The starting design was a 74-residue, three-helix minibinder set against a Thermoproteaceae protein containing a type IV restriction endonuclease Mrr domain.

Target sequence: MGARFERFVLDLLPAIGLIPKATRFKVYREGVEVGEVDIVAVDEKGETYAIEVKAGRVDISGIRQAYTNAKILGARPMVIARGYADEGARQLARELGVEVILLPDYFFLSIDDLYVAFTNALARFVTAVVSVYTNLSENEIEAIRECKDMQCIAKKSIARLYSKGSPKRLKTWRLYY

Starting binder: MTKEEILKEFREDFEEILETEKTFTGLIIKTNNALVEGSQIYKKQGASPEEIIELIDEMVDIAIELLKEAAKNN

In silico complex, binder last:
């Protein structure tokens, strides 16, 4: 995994309100280790996510593993991968409610401009969502608009506002959850 | 697919994302995935890095435009 891949994940999760709590977290049943989760994260409502990070495409086995580990933890299953190995994996993820975050394959090539451009474009979108659907002050929103990457957004926005366990909600995001 | 066709498909995909995703996190994840898929289709067709960058920016411009229009109609 390149430093770009790891940096993207470290910036993305907090920017969307998921605070990493542990890495390489061992999963136990009745005192016996039965698995390991790559990242455990928590959202502003206290929901726990069990996140599997795949260097390549995720197959059916990987989806089952993510689902099973999440169920043992009582957490929501998530996979971060470069794509689905086949349509069966995509369909199984949908049916089991395994959330999948895709990474472009050019994050693993020496094409720095593409990594930066993608990250900046996604940051622009996240900034727009925050500016439309939150009750942040105009000064706070403008500070986020000046962000050029996901790390900046996370520091100035949702992850920071909700990381203290505050019950603050996104007021304008009132469509059912 | 041409660039125009990729952008048209992204617009349709994002319209569905806006209608179905009701959480901040879900909206961002699904939008990220749509951006990745569109950009990788274009890359597979031999687009240069500069052309892929332009496509990504145009897809986000569409998403932001649609997001703002949806918010205005609330």
């Amino acid at each position: 995994m390149g430093a770009r891949f790891e940096r993207f994940v470290l910036d993305l999760l907090p920017a969307i309100g998921l605070i990493p709590k542990a890495t390489r977290f061992k999963v136990y049943r009745e005192g016996v280790e039965v698995g390991e989760v790559d990242i455990v994260a928590v959202d502003e409502k206290g929901e726990t996510y069990a996140i599997e990070v795949k260097a390549g495409r995720v197959d059916i086995s990987g989806i089952r593993q993510a689902y099973t580990n999440a169920k043992i933890l009582g957490a929501r299953p998530m996979v971060i991968a470069r794509g689905y190995a086949d349509e069966g994996a995509r369909q199984l993820a949908r049916e089991l409610g395994v959330e999948v975050i895709l990474l472009p394959d050019y994050f693993f090539l020496s094409i720095d401009d593409l990594y930066v451009a993608f990250t900046n474009a996604l940051a622009r979108f996240v900034t727009a969502v925050v500016s439309v659907y939150t009750n942040l002050s105009e000064n706070e929103i403008e500070a986020i608009r000046e962000c050029k990457d996901m790390q900046c957004i996370a520091k100035k926005s949702i992850a920071r506002l909700y990381s203290k366990g505050s019950p603050k909600r996104l007021k304008t995001w009132r469509l059912y959850y | 697919m041409t660039k125009e066709e990729i952008l048209k498909e992204f617009r349709e995909d994002f319209e569905e994302i806006l209608e179905t995703e009701k959480t901040f996190t879900g909206l961002i994840i699904k939008t990220n995935n749509a951006l990745v898929e569109g950009s990788q289709i274009y890359k597979k067709q031999g687009a240069s890095p500069e052309e892929i960058i332009e496509l990504i920016d145009e897809m986000v411009d569409i998403a932001i435009e649609l997001l703002k229009e949806a918010a205005k109609n609330n």

All structures and binding outcomes described here were computed, not measured.

Binder helix 2 ran from target Ile16, along the strand around Leu102, to Asp105 and Tyr106. Helix 3 lay against the target helix bearing Phe118, Arg124 and Phe125, while helix 1 contributed only binder Phe14. Each candidate was made by mutating the current lead, the best binder so far, initially the starting design.

## Candidate 1: Asp57Asn + Leu67Phe

In helix 3, Asp57 formed a salt bridge with target Arg124, and Leu67 touched target Ala128, Val129 and Tyr133. The predicted consequence of mutating both was greatly weakened binding. Asn57 still hydrogen-bonded to Arg124, while Phe67 met target Val129, Val132 and Trp173. Either the lost charge pairing or the added bulk could have been responsible.

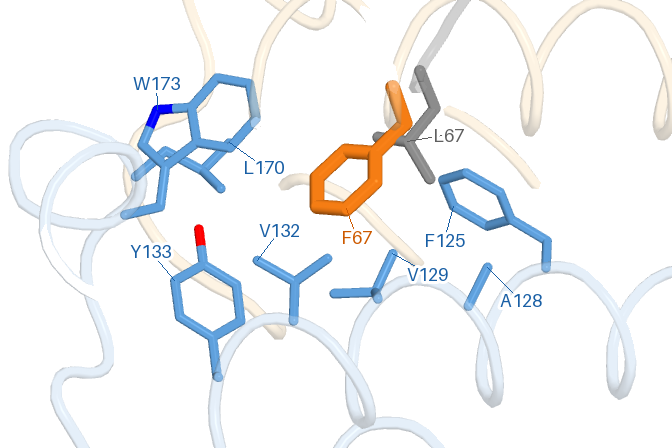
Leu67Phe near target Val129, Val132 and Trp173, with the old side chain gray, the new one orange and target residues blue. In every panel, a dashed line is a polar contact in that particular model; the text counts only contacts that most of the models share.

## Candidate 2: Lys43Gly

Lys43, in helix 2, lay against target Asp105 and Tyr106 and formed a salt bridge with the aspartate. With glycine there, the binder ended up binding worse in the model. Gly43 made no lasting contact. Removing the side chain probably cost useful packing, and glycine also tends to destabilize helices.

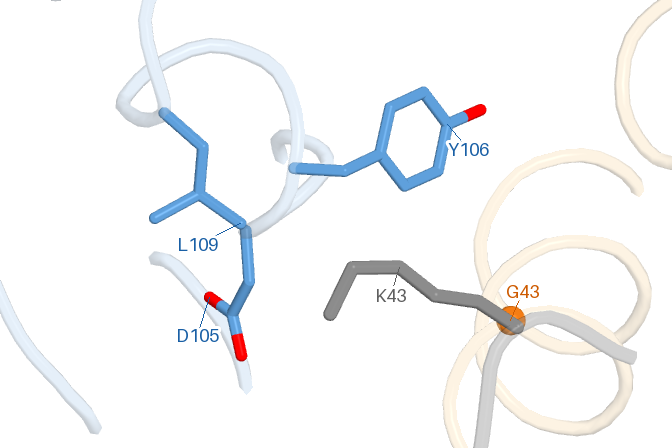
Lys43Gly beside target Asp105, Tyr106 and Leu109.

## Candidate 3: Val36Tyr + Lys68Met

Val36, midway along helix 2, nestled among target Leu102, Leu103, Pro104 and Phe118, whereas Lys68 in helix 3 only grazed target Val132. The variant showed much poorer predicted binding and could not be placed reliably on the target. Tyrosine may have been too large for the valine's niche, although neither mutation was tested alone.

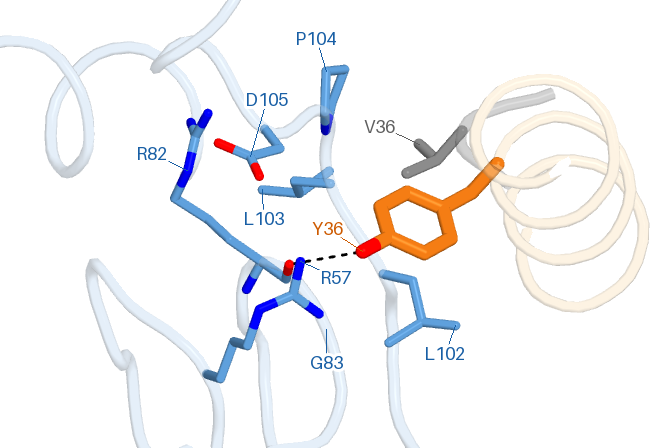
Val36Tyr among target Leu102, Leu103 and Pro104.

## Candidate 4: Lys43Phe + Pro49Thr

This pair replaced the lysine beside target Asp105 and Tyr106, and a helix 3 proline touching target Ile111 and Leu114. The thing to know is that it strengthened the modelled interaction, and the candidate became the current lead. Phe43 covered target Asp105, Tyr106 and Leu109, while Thr49 retained Leu114. The lysine's salt bridge was thus dispensable. Broader packing by the ring may explain the gain, but Thr49 could have contributed.

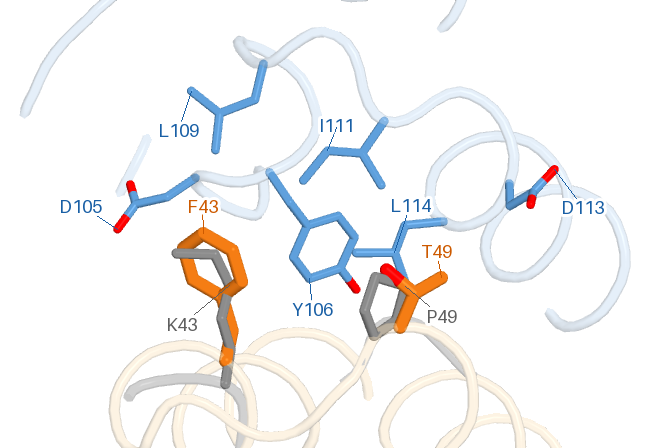
Lys43Phe + Pro49Thr with target Tyr106, Leu109, Ile111 and Leu114.

## Candidate 5: Ser39Thr

Ser39, in helix 2, touched target Tyr106 and hydrogen-bonded to it. The computed consequence of Ser39Thr was weakened binding. Threonine kept both interactions, so the contacts did not explain the decline.

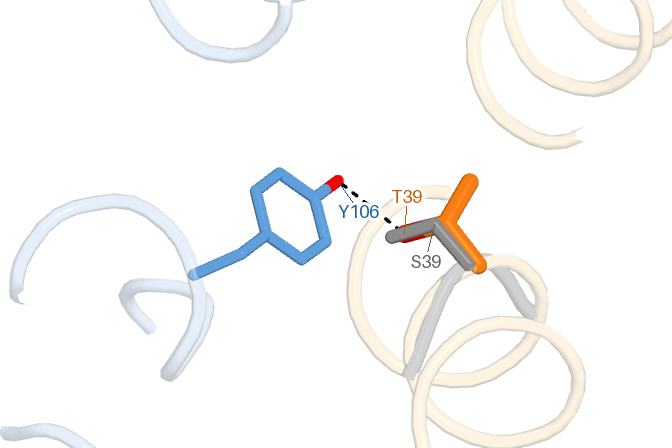
Ser39Thr beside target Tyr106.

## Candidate 6: Phe14Ser + Phe24Ala + Asp61Ala

One residue changed in each helix. Phe14 had touched target Phe125, Phe24 had touched target Val129 and Ile158, and Asp61 had paired with target Arg124. The binder ended up with far worse predicted binding. No dependable pose emerged, perhaps because two aromatic rings and a salt bridge were removed together, but their separate costs remained unknown.

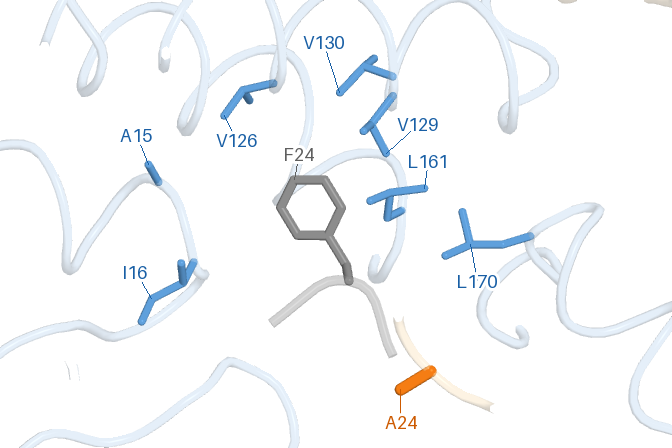
Phe24Ala, laid onto the earlier pose, near target Ile16, Val126 and Val129.

## Candidate 7: Thr25Arg

Thr25, early in helix 2, hydrogen-bonded to the backbone of target Ile16. The Thr25Arg variant showed better predicted binding and became the current lead. Arginine kept that bond and reached further across the target, packing against Ile16 and Leu18, hydrogen-bonding to Tyr49 and forming salt bridges with Asp43 and Glu44. Its backbone also bonded to target Tyr162. A long aliphatic stem with a positive tip apparently suited this hydrophobic patch edged with acids.

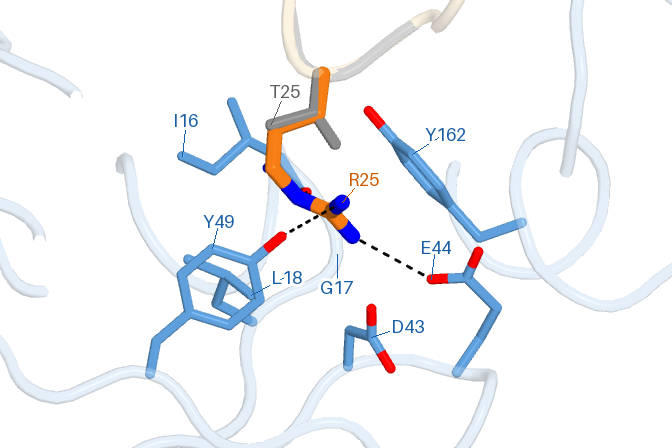
Thr25Arg with target Ile16, Leu18, Asp43, Glu44 and Tyr49.

## Candidate 8: Thr31Trp + Gln40Arg + Lys44Glu

Along helix 2, Thr31 touched target Phe125, Gln40 lay on target Pro104 and hydrogen-bonded to Asp105, and Lys44 sat near the similarly charged target Arg57. Together the mutations weakened the modelled interaction. Trp31 added target Ala121 and Leu122, and Glu44 made no persistent contact. Arg40 left Asp105 for the backbone of target Arg82, bringing its charge close to Arg57. That repulsion and the loss of glutamine's bonds may have outweighed the extra packing.

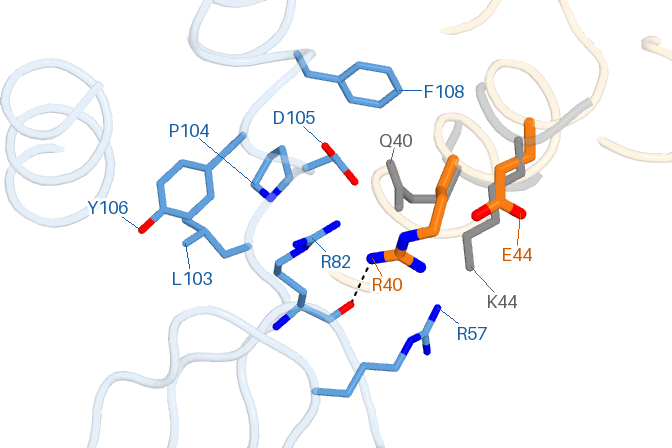
Gln40Arg + Lys44Glu near target Arg57, Arg82 and Asp105.

## Candidate 9: Phe24Tyr + Ile56Lys + Ala63Met

In the current lead, Phe24 touched target Val129, Tyr133, Leu161, Tyr162 and Tyr177. In helix 3, Ile56 met target Phe118 and Ala63 met target Phe125. The predicted consequence of replacing all three was much weaker binding. Tyr24 lost Tyr133 and Tyr177, Met63 stayed on Phe125, and Lys56 hydrogen-bonded to target Tyr106 while lying against Ala117 and Phe118. Placing a charge on that hydrophobic surface was a plausible cause, though it was not tested separately.

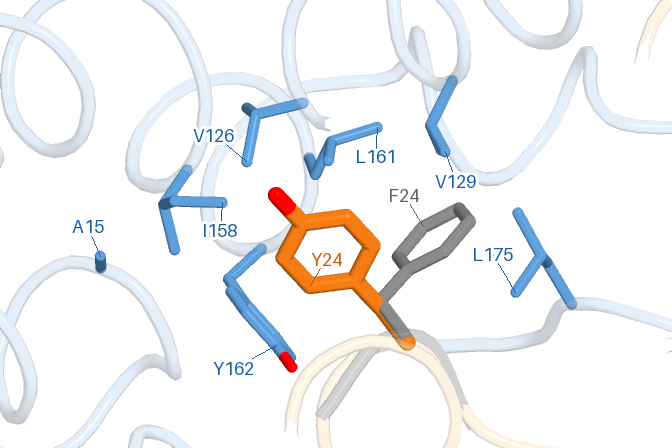
Phe24Tyr near target Val129, Leu161 and Tyr162.

## Candidate 10: Glu15Leu + Phe24Lys + Glu50Lys

Neither Glu15 in helix 1 nor Glu50 in helix 3 consistently touched the target, while Phe24 had the broad contacts just described. With these mutations, the binder ended up binding better in the model and became the current lead. Lys24 retained only target Val129 and Tyr133, Leu15 and Lys50 stayed out of contact, and binder Ala71 gained target Val132. The contacts offered no clear explanation, but position 24 evidently did not require a ring.

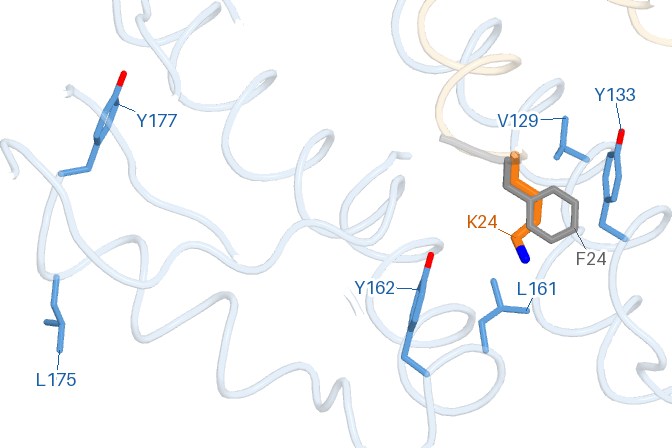
Phe24Lys near target Val129, Tyr133 and Tyr162.

## Candidate 11: Phe14Ser + Lys30Asn + Gln40Asn

Phe14 rested on target Phe125, Lys30 in helix 2 formed a salt bridge with target Glu99, and Gln40 bonded to both the backbone and side chain of target Asp105. The variant showed poorer computed binding. Ser14 and Asn30 lost contact, while Asn40 bonded to the target backbone at Asp105 and Phe107. The binder shifted, and its Arg25 lost the bridge to target Asp43, suggesting a cost spread across the interface.

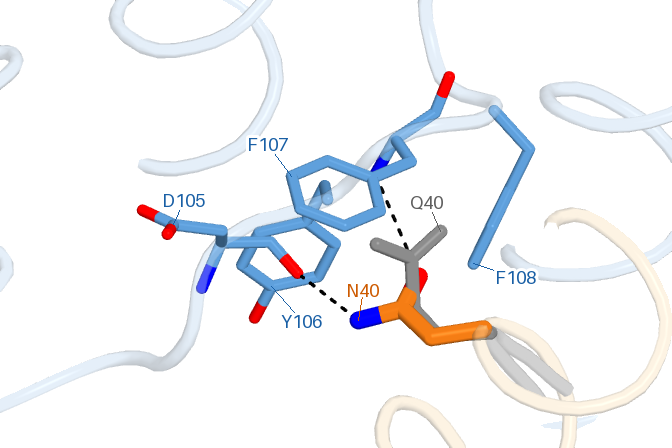
Gln40Asn near target Asp105, Phe107 and Phe108, with the old binder laid onto the new pose.

## Candidate 12: Gln40Ile

Here the glutamine against target Pro104 and Asp105 changed alone. The main point about Gln40Ile is that it greatly weakened the predicted interaction. Isoleucine touched target Asp105 and Phe108, but its side chain could not hydrogen-bond. Further away, binder Arg25 lost its bonds to target Ile16 and Asp43. Glutamine's polar contacts may therefore have helped position the whole helix.

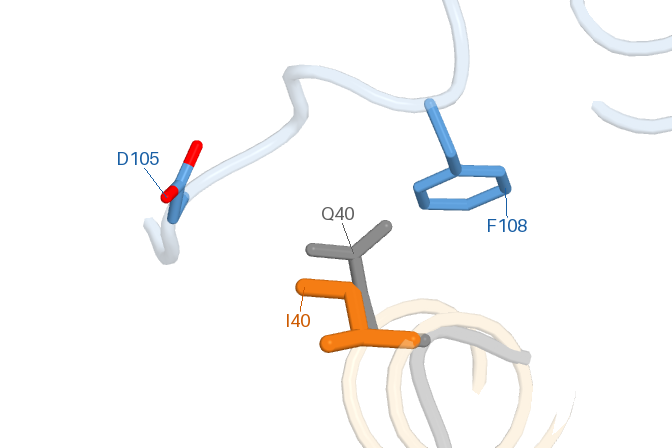
Gln40Ile near target Asp105 and Phe108, with the old binder laid onto the new pose.

## Candidate 13: Asp57Arg

This mutation reversed the charge of an aspartate paired with target Arg124. The modelled consequence was weakened binding. Arg57 scarcely reached Arg124, and binder Phe43 lost contact with target Asp105. The missing salt bridge was the simplest explanation.

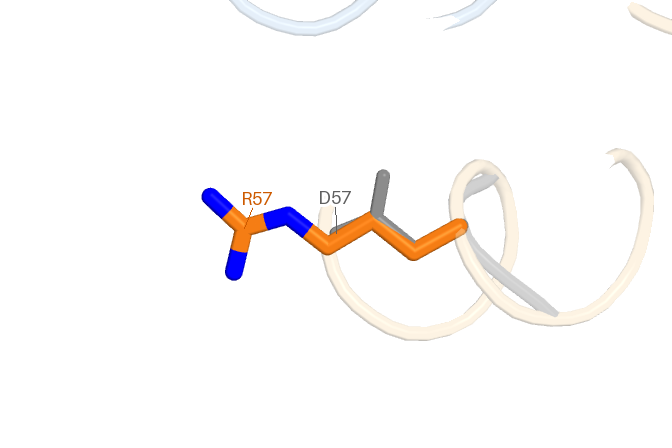
Asp57Arg, with the old binder laid onto the new pose and no target residue close enough to draw.

## Candidate 14: Arg25Thr + Ile29Thr + Gln40Asn

Along helix 2, Arg25 paired with target Asp43 and Glu44, Ile29 packed against target Ile16, Glu99 and Ile101, and Gln40 bonded to target Asp105. As for this combination, the binder ended up with much worse predicted binding. Thr25 and Asn40 kept only their bonds to the target backbone, and Thr29 merely brushed its neighbors. All three shorter side chains probably lacked reach, though their shares of the loss could not be separated.

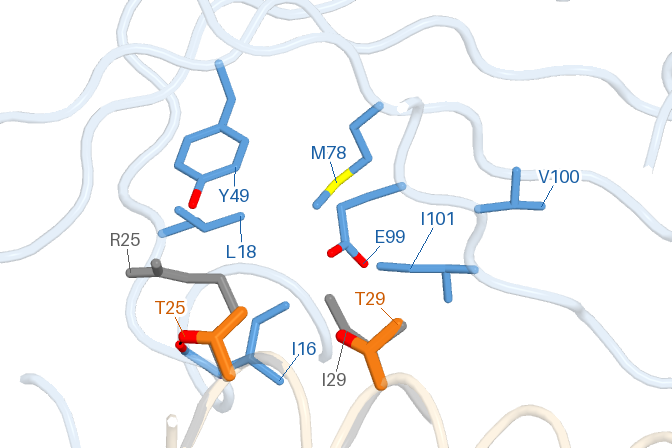
Arg25Thr + Ile29Thr near target Ile16, Tyr49, Glu99 and Ile101.

## Candidate 15: Arg25Thr

This reversion removed only the arginine spanning target Ile16, Leu18, Asp43, Glu44 and Tyr49. The variant showed far poorer predicted binding. Thr25 touched just Ile16, and the binder moved, breaking the links from its Lys30 to target Glu99 and from its Asn32 to target Leu102. This supported the idea that arginine anchored helix 2.

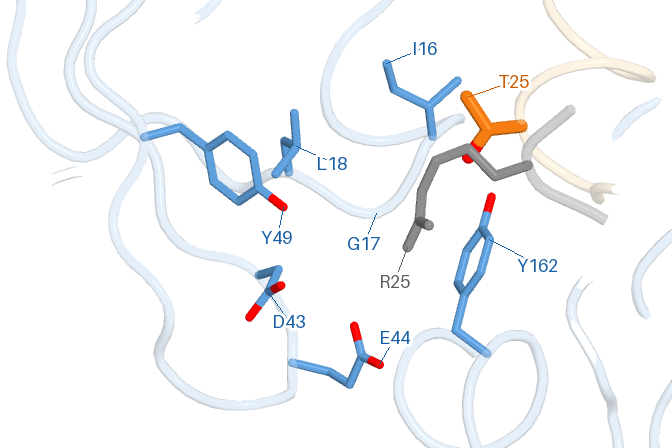
Arg25Thr with target Ile16, Asp43, Glu44 and Tyr49.

## Candidate 16: Ile28Phe

Ile28, in helix 2, fitted between target Ile16, Val126 and Val129. The thing to know about Ile28Phe is that it sharply weakened the computed interaction. The ring reached target Leu12, Leu122 and Met150 but lost Val129. It was probably too bulky for the site, so touching more residues did not mean fitting better.

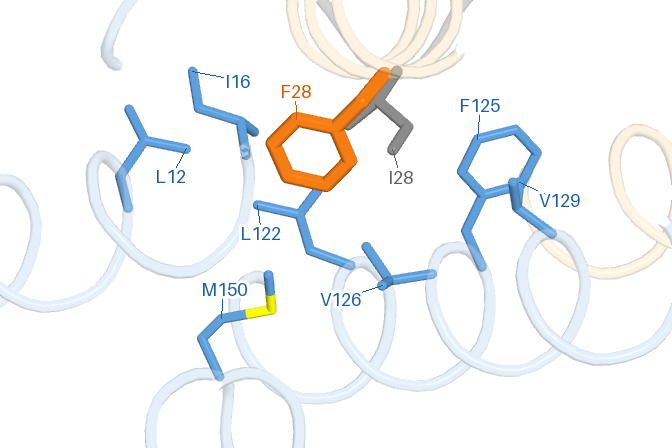
Ile28Phe among target Leu12, Ile16, Leu122, Val126 and Met150.

## Candidate 17: Asp57Gln

The aspartate paired with target Arg124 was replaced by a neutral amide. The predicted consequence was weakened binding. Gln57 made only glancing contact with Arg124, and binder Phe43 again lost target Asp105. As with asparagine and arginine here, the salt bridge disappeared, suggesting that the negative charge mattered.

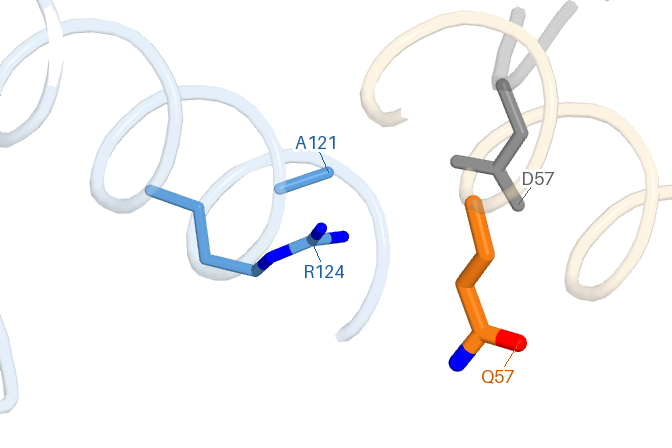
Asp57Gln near target Ala121 and Arg124.

## What the predictions favor

Candidate 10 was the best design overall, with far better predicted binding than the start and a confidently modelled interface. It carried Glu15Leu + Phe24Lys + Thr25Arg + Lys43Phe + Pro49Thr + Glu50Lys.

Final binder: MTKEEILKEFREDFLEILETEKTKRGLIIKTNNALVEGSQIYFKQGASTKEIIELIDEMVDIAIELLKEAAKNN

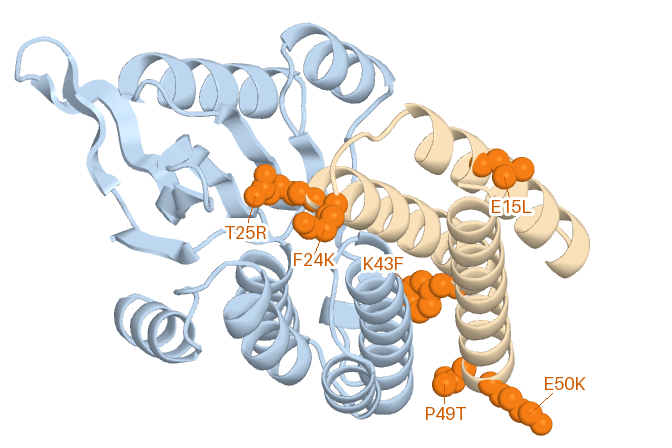
The final complex, with the target pale blue, the binder pale orange and side chains that differ from the start as orange spheres.

The predictions favor a closely fitted hydrophobic center held by polar anchors. The best-supported anchors are binder Arg25 reaching target Asp43 and Glu44, binder Gln40 bonding to target Asp105, and binder Asp57 pairing with target Arg124, alongside binder Asp61.

Elsewhere on the binder, they favor isoleucine at 28, serine at 39 and a side chain at 43 large enough to cover target Tyr106. Evidence from combined mutations also suggests keeping Phe14 and the aliphatic Ile29, Val36 and Ile56, whereas position 24 can accept lysine.

The changes to avoid are shortening Arg25, replacing Gln40, removing the charge at 57, putting glycine at 43, and forcing a ring into position 28 or, less certainly, position 36.